# Designing an antibody Fv against a DUF7718 domain-containing protein

Target, a DUF7718 domain-containing protein from a Chloroflexota bacterium: MTETTYIIDLTPGGENRYRHHHVLEKNKLVEFRLQYEAYLDGKWHAVARYDSFHGFAHRDVMHPDGTETKTVFQNWDYHQVLTFGERDLKQNWVTYRRAYERELNQWKQRRKDKR

Starting Fv, numbered sequentially along each chain: VH: QVQLQESGPGLVKPSETLSLTCTVSGGSIDGFNYIWGWIRQPPGKGLEWIGSILGVEITSYNPSLKSRVTISVDTSKNQFSLKMNSMTAADTAVYYCARGGELIERGGGEFSADQFAYWGQGTLVTVSS VL: QSALTQPPSVSGAPGQRVAISCTGSSADSSRWRLVHWYQQLPRTAPKLLIYGNKNRPSGVPDRFSGSQSGTSASLVITGLQPEDEADYFCQSHDSSTNSLVFGTGTKVTVL

The two are predicted to dock like this:
Amino acid sequence: MTETTYIIDLTPGGENRYRHHHVLEKNKLVEFRLQYEAYLDGKWHAVARYDSFHGFAHRDVMHPDGTETKTVFQNWDYHQVLTFGERDLKQNWVTYRRAYERELNQWKQRRKDKR
Amino acid sequence: QVQLQESGPGLVKPSETLSLTCTVSGGSIDGFNYIWGWIRQPPGKGLEWIGSILGVEITSYNPSLKSRVTISVDTSKNQFSLKMNSMTAADTAVYYCARGGELIERGGGEFSADQFAYWGQGTLVTVSS
Amino acid sequence: QSALTQPPSVSGAPGQRVAISCTGSSADSSRWRLVHWYQQLPRTAPKLLIYGNKNRPSGVPDRFSGSQSGTSASLVITGLQPEDEADYFCQSHDSSTNSLVFGTGTKVTVL
Repeated sequence: MTETTYIIDLTPGGENRYRHHHVLEKNKLVEFRLQYEAYLDGKWHAVARYDSFHGFAHRDVMHPDGTETKTVFQNWDYHQVLTFGERDLKQNWVTYRRAYERELNQWKQRRKDKR
Repeated sequence: QVQLQESGPGLVKPSETLSLTCTVSGGSIDGFNYIWGWIRQPPGKGLEWIGSILGVEITSYNPSLKSRVTISVDTSKNQFSLKMNSMTAADTAVYYCARGGELIERGGGEFSADQFAYWGQGTLVTVSS
Repeated sequence: QSALTQPPSVSGAPGQRVAISCTGSSADSSRWRLVHWYQQLPRTAPKLLIYGNKNRPSGVPDRFSGSQSGTSASLVITGLQPEDEADYFCQSHDSSTNSLVFGTGTKVTVL
């Protein structure tokens, strides 16, 4: 059983990072978790994640209201989804960040208006 | 609106290789938001999944066809293709290309990446001796 | 070997309710987790009707509904209309063979 865990800074300023975790058992991928995290408002936010939690591969897009949008990759094995997800998060994190920021600003404004 | 159109020969000789191309318009094959697939339907019969491509290089194939099928993408032409070797009369069918993949909807629930929301018109391929 | 079995045909008069079953060949409910439904009008390509067991794409009338329990899924058409006469296919992923499988198909006839 071999476990690999690391973080990559996606920008020099250290406000965007890719978190990677996977487990191999006899050279077979049995577990993985990939996550894009954004530093916003003085703290780290999980924005998008690919993982094998619950026994199947899926992507979660997090929203500031605490909900998630989940995509299930039923016809794809863990290695295929890990490869796809790593490329997606490393190449498209700007798109994920912009959408999350837009929602976060709207969520903060709605809470402010209710006071 | 994305549109898909199959092209290729309508007639193939037994044992030869089928090559079909799906041309995508009104959208881009950028490889990260959608799964692209090939499905066939013998005349008067049901639908059979041939294979799909995730991203521009990760493929999954119907186990019964896997040994003779290749799906590939040409992003510069906005096309994806099907190659199927060793054709027989049993392979006579209408061949569809389709787009699956992510449906970006806010509202909860689980989405499957493998539902096909957009289909080409289909092209009949006849395998005759 | 992998199979999603549907009745070959169902029929109903205009305004009536019809139901189409889609049953996996194995009793293992984890094998057939999410089911999608397609409508195929004569000589046309299939059209996505229901995805993820119960969700309707934009433009699909609410008289179409889907559900799933165990190894079986159901498509229900209420208020049956003449234009609903078509073939209907379910589709799911077979986790045991890691493949997409379409159901055997059901012809709906409007009497």

All structures and effects here come from computation, and none has been measured by experiment.

## CDR-H3

Q: Is heavy-chain E110T predicted to make this Fv a better binder?

A: Yes, it is. The glutamate in CDR-H3 rests against target K70 and V72, which the shorter threonine only brushes. Nearby, heavy-chain G109 gains a backbone pairing with target E68. Light-chain W32 comes to rest on target F56, and the backbone of light-chain L34 bonds to target Q74. In exchange, heavy-chain W49 and S60 let go of target N75, and heavy-chain R106 loses its hydrogen bond to target H63.

Threonine favors an extended backbone, so it may help the loop lie alongside the target's strand. This mutant becomes the baseline.

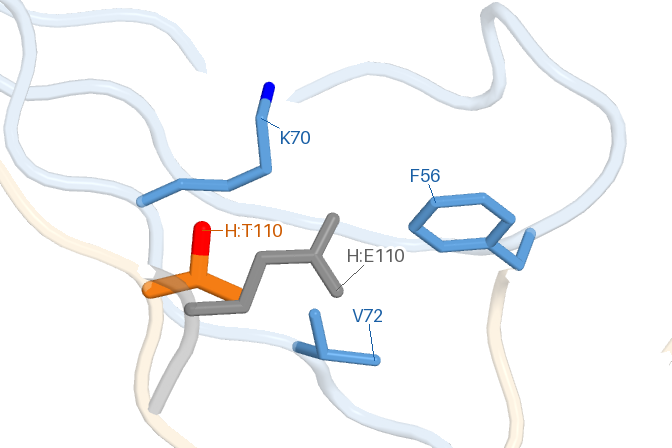
Heavy-chain E110T near target F56, K70 and V72, with the old side chain gray, the new one orange and the target's residues blue. Only one of the repeated predictions is pictured each time, with dashes for its possible hydrogen bonds; the discussion ignores those that don't recur across predictions.

Q: Would ordering heavy-chain R106N/S112I give me a better predicted binder than I have now?

A: No, a far worse one. Position 106 has no lasting contact as either arginine or asparagine. The serine at 112 grazes target T71, V72 and Q74, and isoleucine grazes just V72 and Q74. Light-chain W32 and L34 lose their packing on target F56 and V72, respectively. These modest changes do not explain so large a drop, and neither swap can be singled out. The baseline stands.

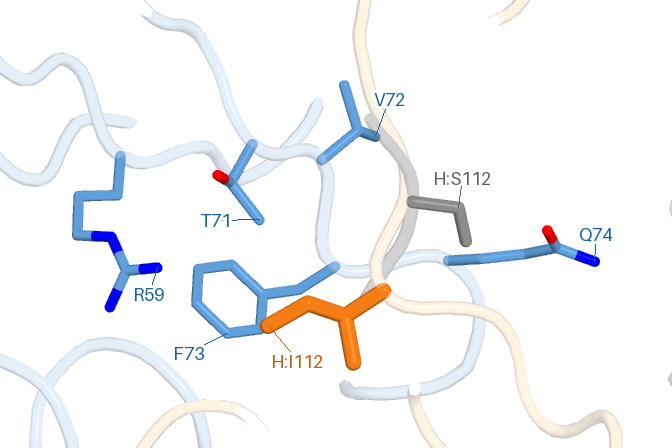
Heavy-chain S112I beside target R59, T71, V72, F73 and Q74.

## CDR-H2

Q: Does heavy-chain L54F improve complementarity at the modelled interface?

A: No, predicted binding worsens sharply. Leucine in this CDR-H2 position nestles against the rings of target W76 and F84. With phenylalanine, the complex cannot be placed reliably, so there are no new contacts to inspect. Both side chains are hydrophobic, which suggests a problem of shape: a larger, rigid ring may not fit where leucine does. Leucine stays.

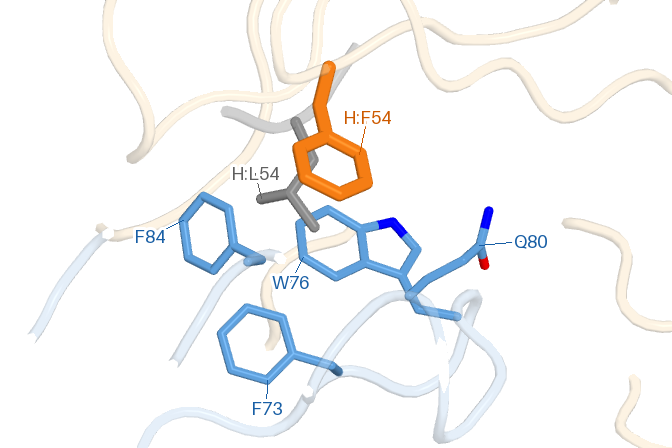
Heavy-chain L54F among target F73, W76, Q80 and F84.

## CDR-H3 and CDR-L3

Q: How is predicted binding affected by heavy-chain S112N/light-chain L100Y?

A: Very negatively. In the baseline, the serine lightly touches target T71, V72 and Q74, while the CDR-L3 leucine skims target N75. The mutant yields no trustworthy binding arrangement. Both swaps add bulk close to the target, so crowding is possible, but either could be responsible. Neither is kept.

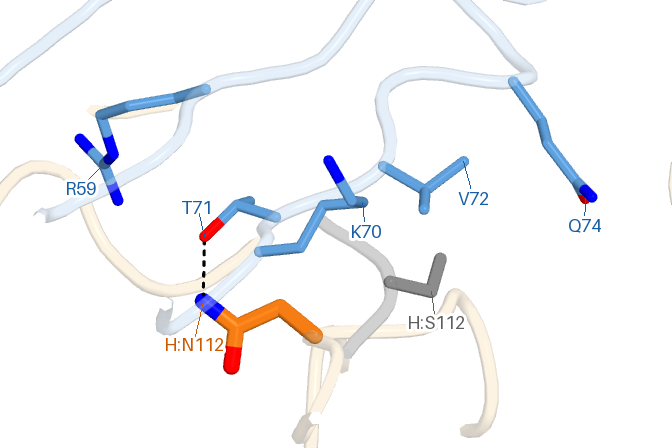
Heavy-chain S112N near target R59, K70, T71, V72 and Q74.

Q: Does heavy-chain E102Y/light-chain L100H make for a better binder in the model?

A: No, a much worse one. The CDR-H3 glutamate forms a salt bridge with target R59, which uncharged tyrosine cannot reproduce. Histidine replaces the leucine at the edge of target N75. Once again the model cannot settle on a complex. Losing the charge pair is a plausible cause, but both mutants with a ring at light-chain 100 fare badly, so that position is also suspect. We stay with the baseline.

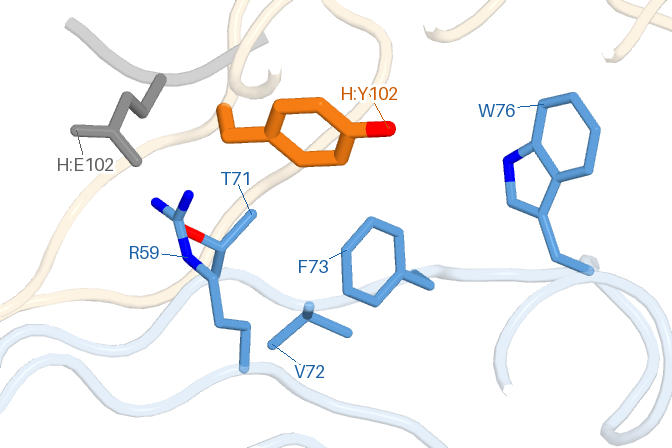
Heavy-chain E102Y near target R59, T71, V72, F73 and W76.

## The helix face and the adjoining strand

Q: If I order heavy-chain I58F, should I expect a better binder than my baseline?

A: Yes, a better one is predicted. Isoleucine in CDR-H2 lies against target W76, Q80, T83 and F84, whereas phenylalanine shifts onto H79, Q80 and T83. Heavy-chain N33 now meets target F84 and D88, and heavy-chain L54 reaches target Q80. The backbone bond from heavy-chain T59 to target Q80 disappears, as do the contacts of light-chain W32 with target F56 and light-chain L34's backbone with target Q74.

A broad, flat ring may cover this helix surface better than a branched chain. I58F joins E110T in the baseline.

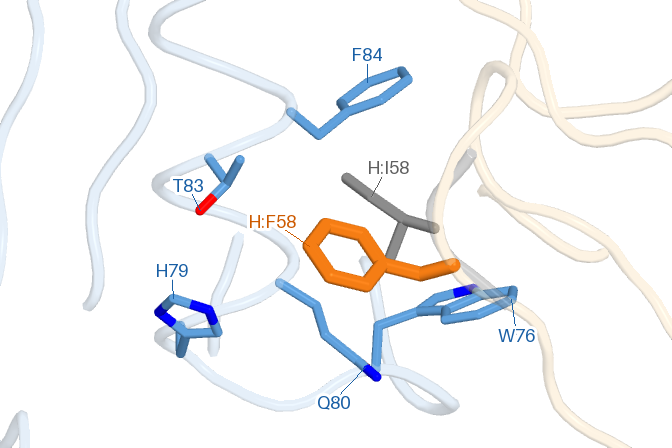
Heavy-chain I58F with target W76, H79, Q80, T83 and F84.

Q: Does heavy-chain R106H/A113L improve the computed fit to the target?

A: Yes, predicted binding improves greatly. Arginine at 106 only grazes target E103 and Q106, and histidine finds no regular partner. Alanine at 113 pairs its backbone with target V72 and touches F73. Leucine gives up that pairing and packs against both T71 and F73. In CDR-H1, heavy-chain F32 gains a backbone hydrogen bond to target R59 and settles on F84 and R87. Heavy-chain N33 leaves target F84 and D88, and heavy-chain S52 leaves target W76.

Leucine may fill hydrophobic space that alanine leaves empty, but the swaps arrive together, so the credit cannot be divided. Both enter the baseline.

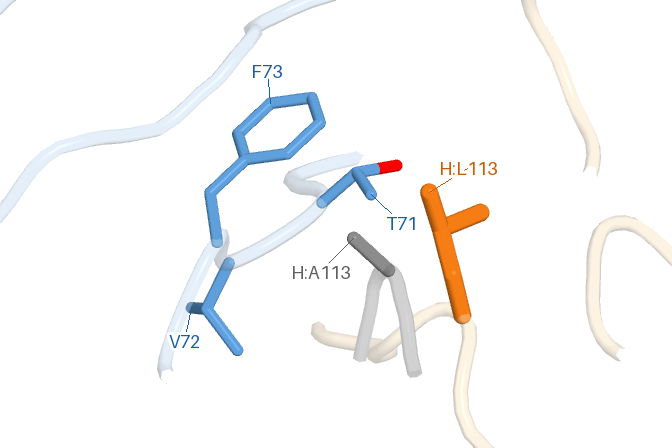
Heavy-chain A113L against target T71, V72 and F73.

Q: What happens to predicted binding with heavy-chain F32P/S60D?

A: It suffers badly. The phenylalanine spreads across target F84, R87, D88 and Q91 while its backbone bonds to R59. Proline keeps only glancing contact with R59, F84, D88 and N92. In CDR-H2, aspartate at 60 retains serine's packing on target W76 and adds packing and a hydrogen bond to N75. Light-chain W32 loses target F56.

Removing the ring from the helix seems the likelier cause, though a partly buried charge at 60 could also be costly. The new hydrogen bond does not rescue the mutant, and it is set aside.

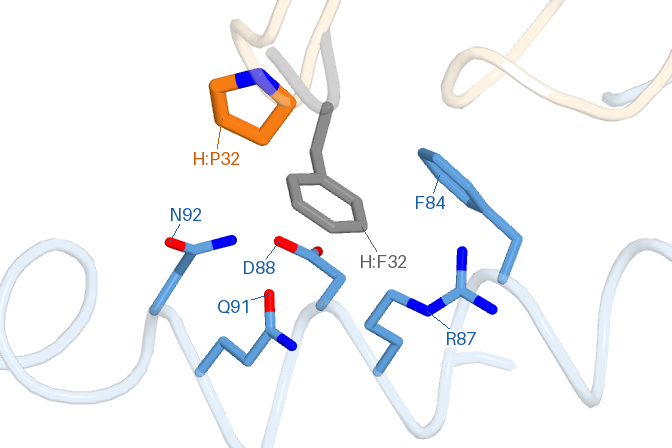
Heavy-chain F32P facing target F84, R87, D88, Q91 and N92.

## CDR-H2 and CDR-H3

Q: Is the Fv expected to bind better with heavy-chain F58L/L103P?

A: No, worse. In the present baseline, the phenylalanine at 58 covers target Q80, T83 and F84, and its backbone bonds to W76. Leucine packs on W76, Q80 and F84 but misses T83. The backbone bond to W76 passes to heavy-chain T59, and heavy-chain I35 loses its packing on that tryptophan.

Position 103 makes no persistent contact before or after, although proline could alter the shape of CDR-H3. Either swap may contribute, and both are dropped.

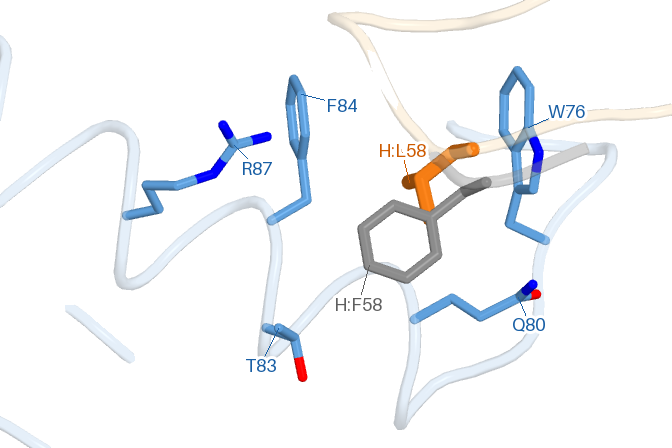
Heavy-chain F58L with target W76, Q80, T83, F84 and R87.

Q: Going by the prediction, would ordering heavy-chain F58T/G108L get me a better binder?

A: No, a far worse one. Threonine reaches target W76 and Q80, leaving T83 and F84 without the ring's cover. Glycine at 108 skims target T67, E68 and T69. Leucine there packs on T67, but neighboring heavy-chain G109 loses its backbone pairing with target E68. There are gains too: heavy-chain E57 packs on target R87, the backbone of heavy-chain T59 bonds to target Q80, and light-chain L100 rests on target N75.

Less helix coverage and a less flexible loop could each outweigh those gains. The baseline holds.

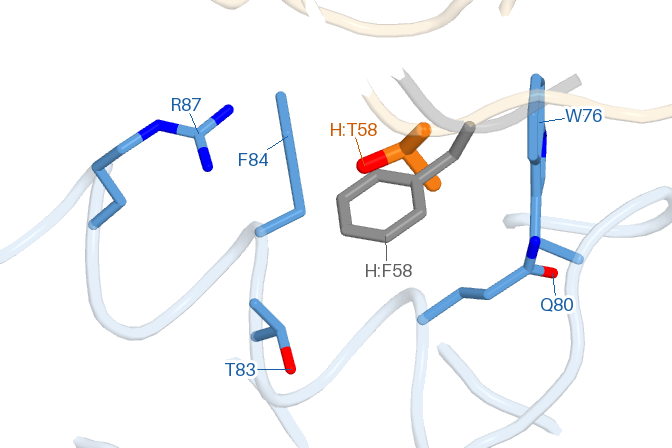
Heavy-chain F58T with target W76, Q80, T83, F84 and R87.

Q: Does heavy-chain F58I, on its own, improve complementarity in the model?

A: No, predicted binding worsens. Restoring the original isoleucine preserves the backbone bond to target W76 and gives packing on W76, Q80 and F84, but T83 is lost. This single swap isolates position 58 and agrees with the earlier gain from I58F. The ring's breadth probably matters, since every mutant with a smaller side chain here does worse. Phenylalanine stays.

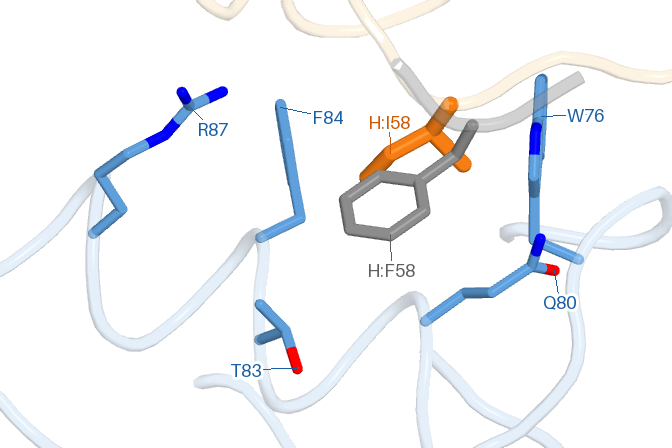
Heavy-chain F58I with target W76, Q80, T83, F84 and R87.

## CDR-H3 and CDR-L1

Q: How does heavy-chain G107S affect computed binding?

A: It doesn't, really. Glycine's backbone forms a hydrogen bond with target T69. Serine loses that bond and makes only light contact with H63, T67, E68 and T69. The bond appears dispensable, or the light contacts make up for it. With nothing gained, the baseline keeps glycine.

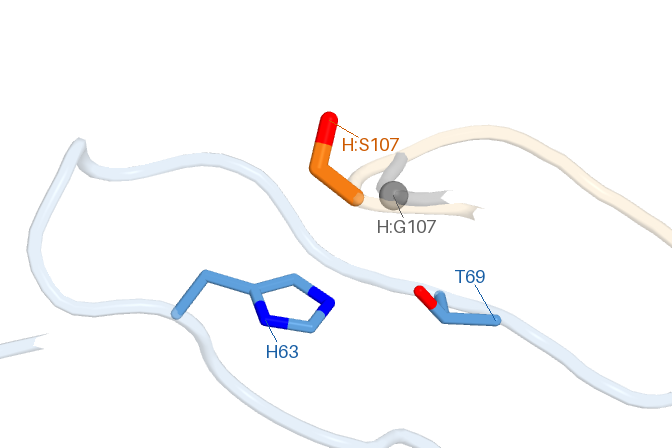
Heavy-chain G107S near target H63 and T69.

Q: Does light-chain W32M make this a better predicted binder?

A: No, it is much the same. The CDR-L1 tryptophan leans on target F56, while methionine holds no consistent contact. Packing between aromatic rings can be valuable, but this pair comes and goes among the mutants and seems to contribute little. The swap is not adopted.

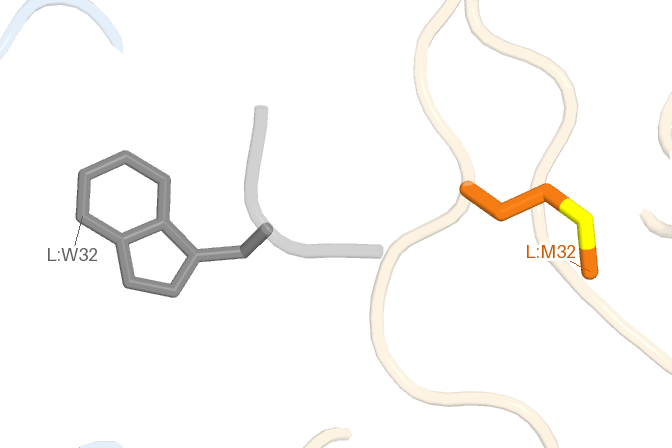
Light-chain W32M, with the old binder laid onto the new pose and no target residue close enough to draw.

Q: Would an order for heavy-chain S112T be expected to bring me a better binder?

A: No, a roughly equivalent one. Serine brushes target V72 and Q74. Threonine forms a hydrogen bond to the backbone of V72, while light-chain W32 slips off target F56. Keeping a small side chain with a hydroxyl may be why this swap is tolerated, although the isoleucine and asparagine mutants each carry another swap that clouds the comparison. The baseline is unchanged.

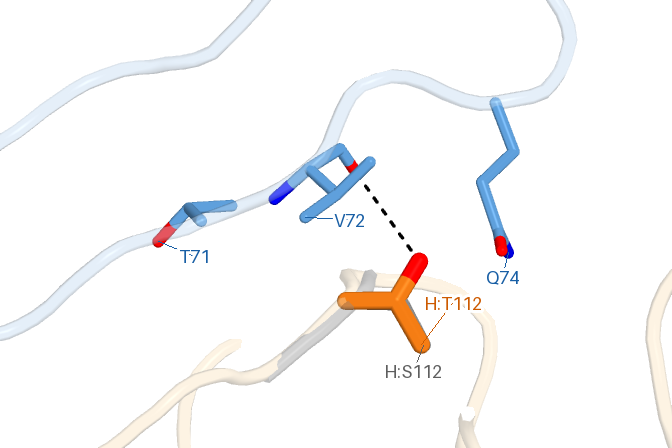
Heavy-chain S112T beside target T71, V72 and Q74.

## What this target wants from a binder

The best design carries heavy-chain I58F/R106H/E110T/A113L. It is predicted to bind far better than the starting Fv, and its interface is modelled with confidence.

Final sequence: VH: QVQLQESGPGLVKPSETLSLTCTVSGGSIDGFNYIWGWIRQPPGKGLEWIGSILGVEFTSYNPSLKSRVTISVDTSKNQFSLKMNSMTAADTAVYYCARGGELIEHGGGTFSLDQFAYWGQGTLVTVSS VL: QSALTQPPSVSGAPGQRVAISCTGSSADSSRWRLVHWYQQLPRTAPKLLIYGNKNRPSGVPDRFSGSQSGTSASLVITGLQPEDEADYFCQSHDSSTNSLVFGTGTKVTVL

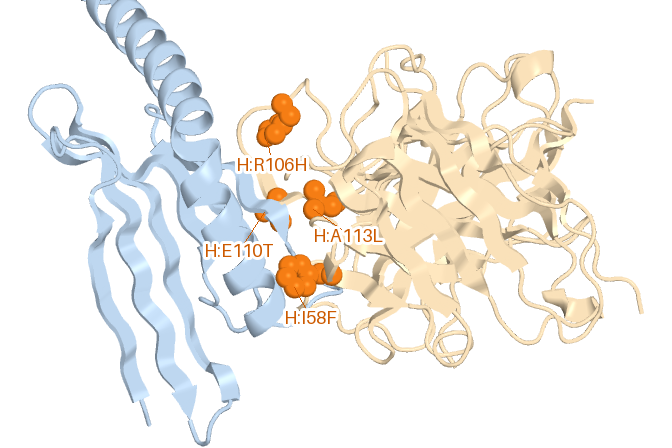
The final complex, with the target pale blue, the binder pale orange and the side chains that differ from the start as orange spheres.

The predictions favor broad aromatic cover on the target's helix. Heavy-chain F58 lies over target Q80, T83 and F84, and heavy-chain F32 over F84, R87, D88 and Q91. Position 58 has the firmer evidence, because it is changed alone in both directions. Heavy-chain L54 fits against target F73, W76 and F84 and does best left as leucine. Heavy-chain E57 supplies a negative charge opposite target R87, though its importance is untested.

Along the target's strand, the models favor an extended CDR-H3. Heavy-chain G109 and F111 pair backbone to backbone with target E68, K70 and V72, and threonine suits the position between them better than glutamate. Heavy-chain L113, supported only together with H106, provides hydrophobic packing on target T71 and F73. Light-chain H93 and N98 add hydrogen bonds to target Q74 and N75.

The predictions argue against phenylalanine at heavy-chain 54 and smaller side chains at heavy-chain 58. On the weaker evidence of paired swaps, they also discourage proline at heavy-chain 32, tyrosine at heavy-chain 102, added bulk at heavy-chain 108, anything larger than threonine at heavy-chain 112, and rings at light-chain 100. Serine at heavy-chain 107, threonine at heavy-chain 112 and methionine at light-chain 32 are each tolerated, with no predicted benefit.